# Designing a minibinder against a pyridoxamine 5'-phosphate oxidase-like protein

A binding site that mixes greasy side chains with polar groups poses a chemical problem. Covering nonpolar surface is favorable, but any hydroxyl, amide or backbone group buried along with it loses its water and needs a new partner. Here a 63-residue minibinder faces such a surface, built from strands, loops and helices of the pyridoxamine 5'-phosphate oxidase putative domain-containing protein from Elstera cyanobacteriorum.

Target sequence: MAAQVYPSPDLARFLEGPITAVLAVAGPGGIPVITRGIACQWRGDEVGIFLNGLDRTMIDPVPPLGASVAGVMCRPTSLQTYQIKGRFLGLRDADAGEQHWLLGAVERMVVEFQKVDYPEPQSRAYLGYDPALLTVFRYRPEAIFDQTPGPQAGRQIAGAA

Starting binder: VVTLDEVGKEALRQLFKFLFDILTKKILKLFAKQAGFDDVDDDDFDSEELIEKMLEYYDGLAN

Computed backbone of the complex, before any changes:
Amino acid sequence: MAAQVYPSPDLARFLEGPITAVLAVAGPGGIPVITRGIACQWRGDEVGIFLNGLDRTMIDPVPPLGASVAGVMCRPTSLQTYQIKGRFLGLRDADAGEQHWLLGAVERMVVEFQKVDYPEPQSRAYLGYDPALLTVFRYRPEAIFDQTPGPQAGRQIAGAA
Amino acid sequence: VVTLDEVGKEALRQLFKFLFDILTKKILKLFAKQAGFDDVDDDDFDSEELIEKMLEYYDGLAN
Repeated sequence: MAAQVYPSPDLARFLEGPITAVLAVAGPGGIPVITRGIACQWRGDEVGIFLNGLDRTMIDPVPPLGASVAGVMCRPTSLQTYQIKGRFLGLRDADAGEQHWLLGAVERMVVEFQKVDYPEPQSRAYLGYDPALLTVFRYRPEAIFDQTPGPQAGRQIAGAA
Repeated sequence: VVTLDEVGKEALRQLFKFLFDILTKKILKLFAKQAGFDDVDDDDFDSEELIEKMLEYYDGLAN
């Protein structure tokens, strides 16, 4: 009977802005499997992380539904950081609206990287993807932690302990 | 069996590696200084040691 977690409007806006996204998901034998995402959206009761083709292959074999997930999202210019824990809901192809949205998200992230002295060519290589292989990693949040460095670091801001 | 805390710790480790390996050392140093680590101003610091110290710090504060 775990209660579902919904984002504040501020958190939802933070996630749709420029962020780095790293995922860990419990794999076979409980060993974490790691990938990263290009961008993130929280819509309703699920978080979607956009994976390019290579990112997608990093989680093969596909984890079972319900596997424990931790996503860590950090904005490089502010160091604002959240960890969002939850349960895996599966993979799907990105839809047309998501494909369109991601074009803008990439441009905003290139600008963010430049602000921390990461050059544009390297940023575009990091954020690059083949639209035909763009995948959405879906999970249902169960807890949110503020991991921004400072005196409030590690504080749980949503969900059951 | 990996608990949620272990999965979360691993996600943080990969963030710190990304900040060091892909972005400049400057961002990892700034993150660490904001968390209270003063010995990161030296360009000769051991990044793997710093990452482990950061993980221990967060492990002590968050689940």

All structures and binding effects here are computed, not measured, and reflect how a predictive model judges the interface. Each variant makes one or more swaps in the current lead, the best binder so far, and is compared with it.

## 1. Leu61→Ile + Asn63→Leu

Both swaps lie in the binder's C-terminal tail. The starting design cannot be placed reliably on the target, so its residues have no assignable contacts. The variant ranks about the same and is set aside. Its placement is still uncertain, suggesting that this greasier tail is not enough to anchor it.

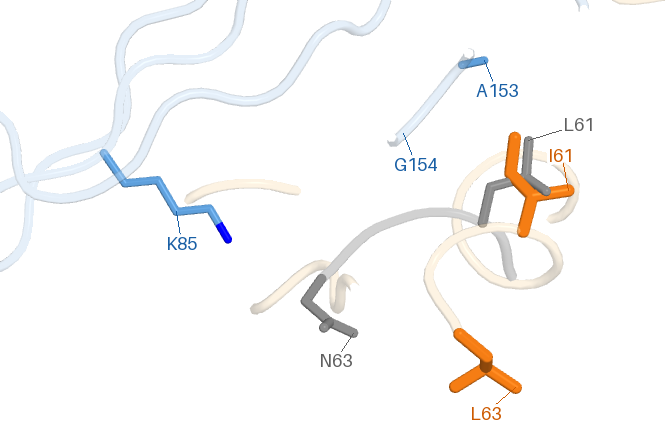
Leu61→Ile + Asn63→Leu near target Lys85, Ala153 and Gly154, with old side chains in gray, new ones in orange and target residues in blue. In every panel, a dashed line is a polar contact in that particular model; a bond that most other predictions lack is treated as absent in the text.

## 2. Leu12→Met + Phe18→Pro + Ile22→Asp + Leu23→Glu

Three swaps fall in the binder's first helix and one in the following loop, all at positions without known partners. The result is inferior by the score and is dropped. No dependable pose emerges. Proline may disrupt the helix, and two acids replace nonpolar side chains, but the effects cannot be separated.

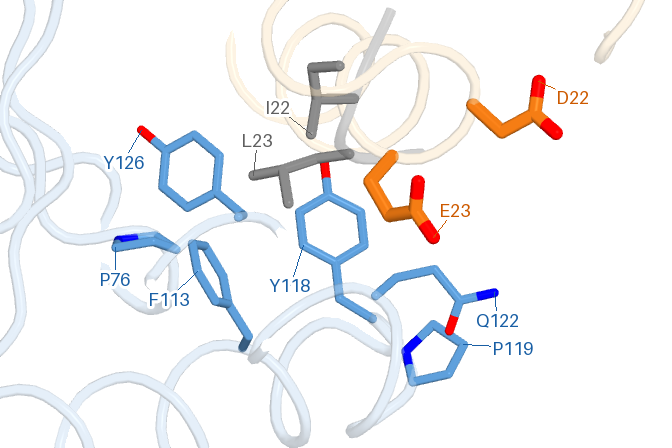
Leu23→Glu and Ile22→Asp, with target residues including Pro76, Phe113, Tyr118 and Tyr126.

## 3. Val7→Ile + Gln34→Trp

Binder Val7 in the first helix and Gln34 in the second, neither with defined contacts, both grow larger. The ranking is essentially unchanged, and the starting design remains the current lead. Ile7 now rests against target Ala24 and Ala26, while Trp34 finds no lasting partner. That small nonpolar contact brings no evident benefit.

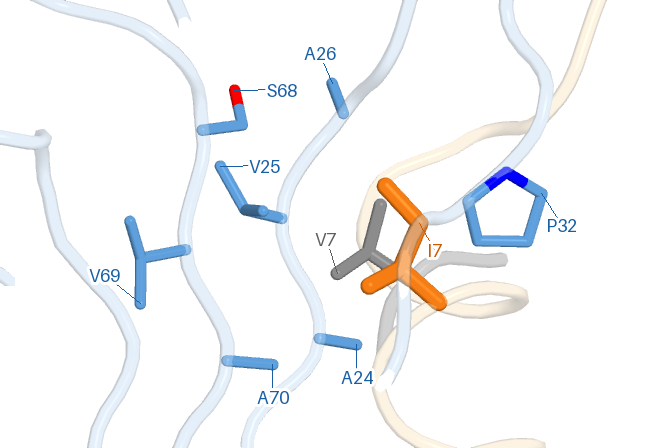
Val7→Ile, with target residues including Ala24, Ala26, Pro32 and Ser68.

## 4. Val2→Thr + Glu10→Ile

This variant adds a hydroxyl near the binder's N-terminus and removes a charge from its first helix. Neither old residue has an established contact. It comes out level with the current lead and is not kept. Its position on the target stays unresolved, leaving no contacts to interpret.

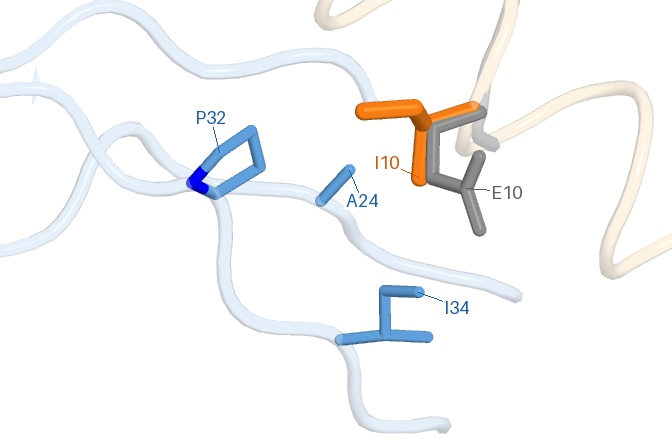
Glu10→Ile beside target Ala24, Pro32 and Ile34.

## 5. Val2→Phe

An aromatic ring replaces binder Val2, a loop residue with no known partner. Predicted binding is about the same, so valine stays. The ring only grazes target Phe145, probably burying too little surface to matter.

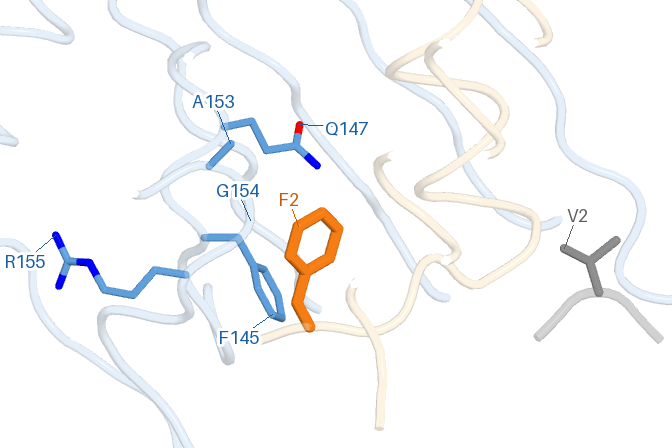
Val2→Phe near target Phe145, Gln147 and Ala153, with the old binder laid onto the new pose.

## 6. Val1→His + Leu4→Ile + Val7→Met + Gln14→Tyr

The binder's first residue changes along with three on one face of its first helix, none with a defined contact. The variant is predicted to bind far more tightly and becomes the current lead.

His1 hydrogen-bonds to the backbone of target Gly29. Ile4 sits against target Ser68, Val69, Ala70 and Lys85, while Met7 spreads across target Ala24, Val25, Ala26, Pro32 and Ser68. Tyr14 covers target Val22 and Ile34. Side chains spaced this way form a ridge along a helix, and this ridge plausibly fits the small side chains of the target's strands. No single swap can claim the gain.

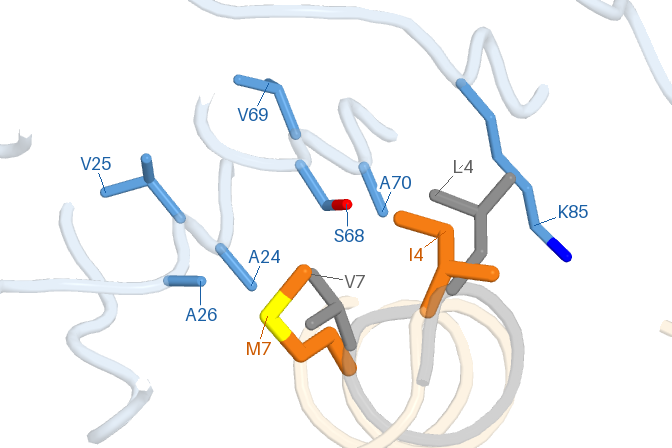
Val7→Met and Leu4→Ile, with target residues including Ala24, Ala26, Ser68, Ala70 and Lys85.

## 7. Met7→Leu

Binder Met7, lying over the patch around target Ala24 and Pro32, becomes a branched residue of similar size. The two designs rank about equally, and methionine is retained. Leu7 reaches the same target residues, while a few contacts elsewhere come and go. The patch appears to accept either nonpolar shape.

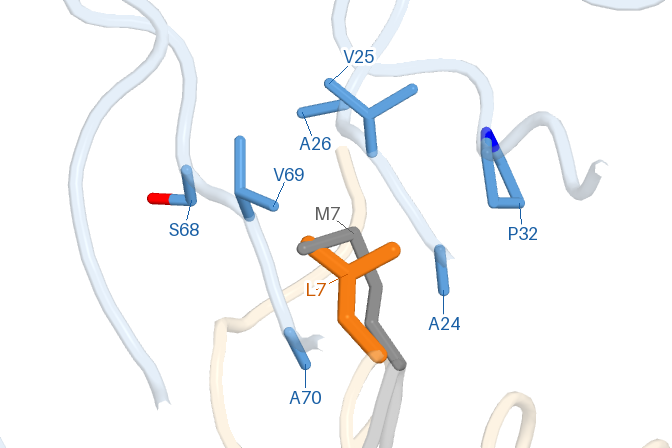
Met7→Leu, with target residues including Ala24, Val25, Ala26, Pro32 and Ser68.

## 8. Ile4→Leu + Leu61→Ile

Each swap moves a side-chain branch. Binder Ile4 touches target Ser68, Val69, Ala70 and Lys85, and binder Leu61 touches target Ala153 and Gly154. This variant ranks worse and is discarded. Leu4 keeps only target Lys85, and Ile61 only target Ala153. Isoleucine's branch near the backbone may fit better at position 4, although the tail swap could also contribute.

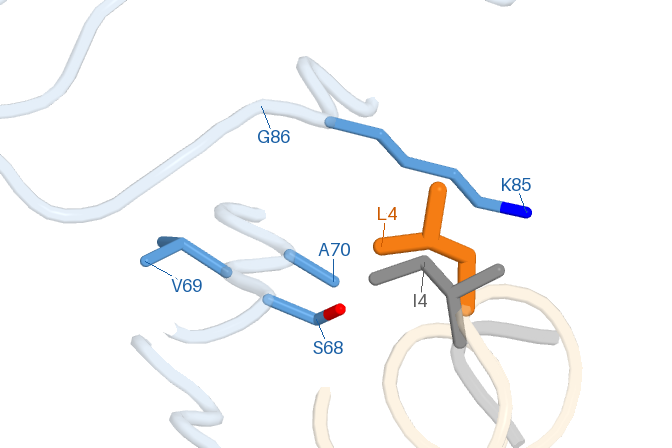
Ile4→Leu, with target Ser68, Val69, Ala70, Lys85 and Gly86.

## 9. Leu12→Phe

Midway along the first helix, binder Leu12 contacts target Val72 and Gln147. Phenylalanine here makes no real difference to the ranking and is not adopted. It keeps target Val72 but loses target Gln147, so the extra bulk seems tolerated without being useful.

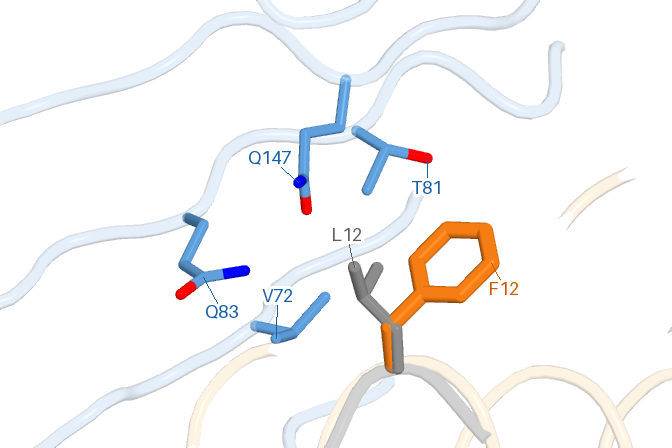
Leu12→Phe among target Val72, Thr81, Gln83 and Gln147.

## 10. Leu12→Tyr + Leu19→Ala + Ile27→Leu + Leu61→Ala

In the current lead, Leu12 meets target Val72 and Gln147, and Leu19 meets target Cys74 and Pro76. Ile27, in the second helix, touches target Val116, and Leu61 lies on target Ala153 and Gly154. The variant is predicted to bind far more weakly and is rejected.

The binder no longer docks reliably. The alanines remove packing surface at separate sites, and tyrosine may push a hydroxyl into a nonpolar spot. Any of the swaps could share the blame.

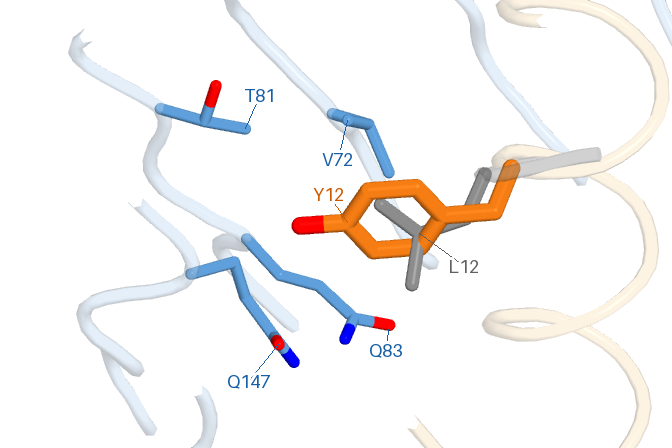
Leu12→Tyr, with target Val72, Thr81, Gln83 and Gln147.

## 11. Leu15→Asp

A short acid replaces binder Leu15, which lies in the first helix against target Thr20, Val22, Val72 and Cys74. The variant ranks better and takes over as the current lead.

Asp15 hydrogen-bonds to target Thr20 while still touching both valines. Among other shifts, binder Leu19 gains contact with target Thr20, and binder Phe20 with target Leu79. The likely reason for the gain is that aspartate gives the threonine a polar partner, which leucine cannot do.

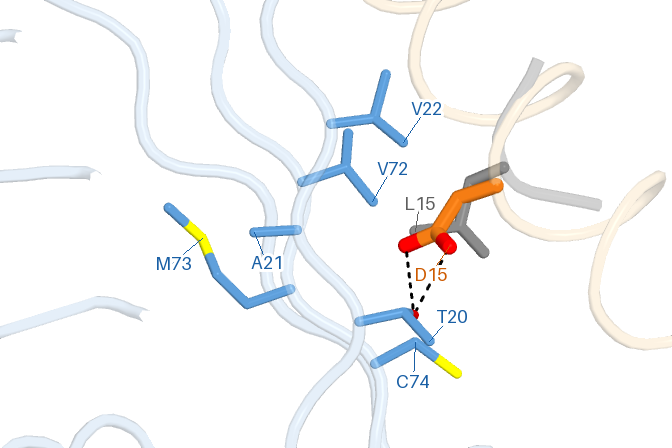
Leu15→Asp, with target residues including Thr20, Val22, Val72 and Cys74.

## 12. Tyr14→Asp + Asp15→Asn

Binder Tyr14 covers target Val22 and Ile34, and its neighbor Asp15 bonds to target Thr20. With both swapped, the design roughly ties the current lead, which stays. Asn15 preserves the hydrogen bond, while Asp14 touches only target Val22. This suggests that hydrogen bonding matters more than charge at position 15 and that the ring at 14 is dispensable, unless opposing effects cancel.

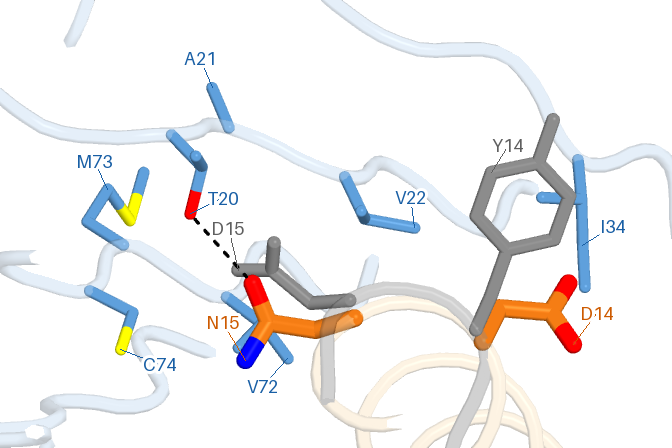
Asp15→Asn and Tyr14→Asp, with target residues including Thr20, Val22, Ile34 and Val72.

## 13. Leu23→Tyr

Binder Leu23, in the loop after the first helix, touches target Val116. The tyrosine variant is superior by the score and is carried forward. Tyr23 keeps that contact, reaches target Leu79 and hydrogen-bonds to the backbone of target Pro76. Tyrosine probably suits this spot because its ring covers nonpolar surface while its hydroxyl satisfies a loop carbonyl.

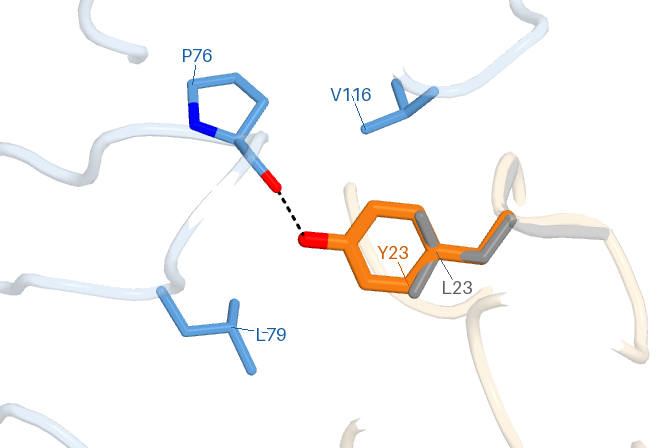
Leu23→Tyr beside target Pro76, Leu79 and Val116.

## 14. Glu10→Met + Ala62→Pro

Binder Glu10 only brushes target Pro32 and Ile34, and Ala62 in the tail skims target Gln147. Tighter binding is predicted for the pair of swaps, and both enter the current lead.

Met10 settles onto target Pro32 and Ile34, whereas Pro62 makes only glancing contact with target Gly154. Methionine plausibly matches that nonpolar patch better than an acid, though proline may also help by stiffening the tail. Isoleucine at position 10 brings no gain in variant 4, perhaps because that binder lacks a settled pose.

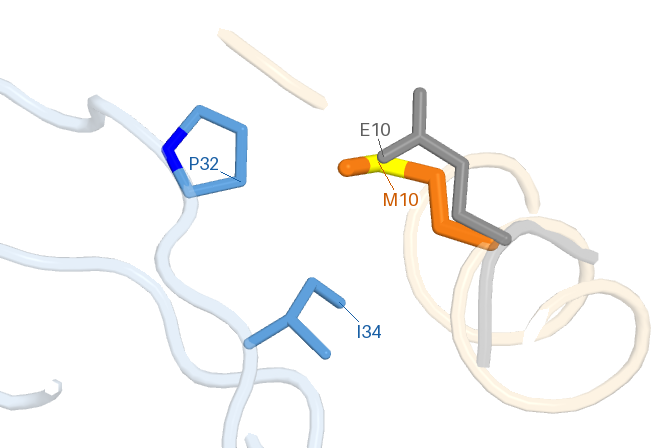
Glu10→Met beside target Pro32 and Ile34.

## 15. Lys17→Ser + Met54→Leu

Neither binder Lys17, in the first helix, nor Met54, in the third, consistently touches the target. The variant ranks better and becomes the current lead.

The new residues also lack steady contacts, so direct interactions do not explain the gain. Elsewhere, binder Phe16 moves from target Pro149 to target Cys74 and Leu79, and binder Gln34 gains a hydrogen bond to the backbone of target Pro149. A subtle adjustment of the helices is possible.

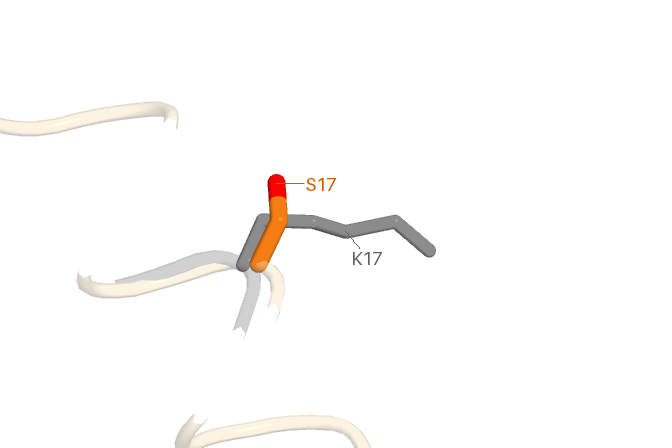
Lys17→Ser, with no target residue close enough to be drawn.

## 16. Met7→His + Gln34→Met + Tyr58→Gln + Asn63→Ser

Binder Met7 covers the patch around target Ala24. Binder Gln34, Tyr58 and Asn63 hydrogen-bond to the target backbone at Pro149, Gln147 and Gly154, respectively. With all four replaced, the design ranks far worse, and the current lead stands.

The pose shifts. His7, Gln58 and Ser63 hold no stable contacts, and Met34 touches target Leu79 and Pro149 without a hydrogen bond. Binder Ile4 also loses target Ser68, Ala70 and Lys85. A polar ring at position 7 and the lost backbone bonds are both plausible causes.

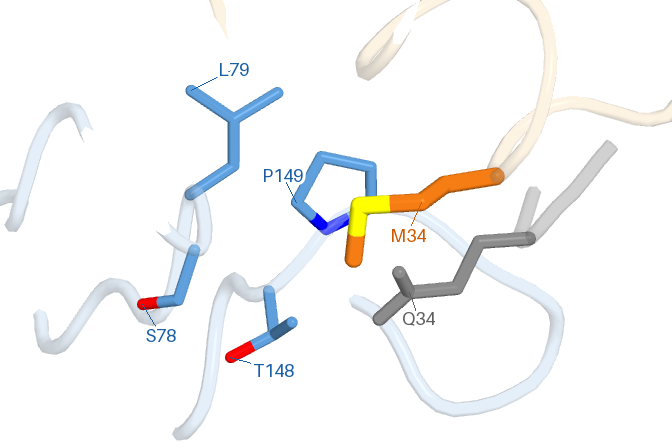
Gln34→Met, with target Ser78, Leu79, Thr148 and Pro149.

## The final design and what this target wants

Variant 15 is the best design overall. It carries the swaps from variants 6, 11, 13, 14 and 15, ranks far better than the start, and has a confidently predicted interface.

Final binder: HVTIDEMGKMALRYDFSFLFDIYTKKILKLFAKQAGFDDVDDDDFDSEELIEKLLEYYDGLPN

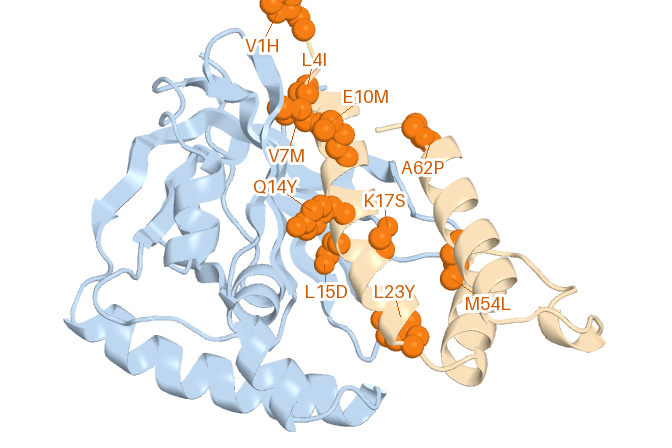
The whole final complex, with the target in pale blue, the binder in pale orange and side chains that differ from the start as orange spheres.

The predictions favor a first helix that lays nonpolar side chains across the target's strands: isoleucine at binder position 4, methionine or leucine at 7, methionine at 10, leucine or phenylalanine at 12, and leucine at 19. Several of these preferences rest on combined swaps. Binder Phe18 and Ile22 extend the modelled interface onto target Phe113 and Tyr118.

The predictions also favor well-placed polar groups. The clearest evidence is for a hydrogen-bonding residue at binder position 15, facing target Thr20, and tyrosine at 23, reaching the backbone of target Pro76. Binder Gln34, Tyr57, Tyr58 and Asn63 bond to the backbone of the target's C-terminal loop, and binder Asp5 forms a salt bridge with target Lys85, though none is tested alone.

The changes to avoid are inferred from combinations that rank worse: proline within the first helix, acids at binder positions 22 and 23, leucine at 4, histidine at 7, alanine in place of interface leucines, and loss of the side chains that bond to the target's loop backbone.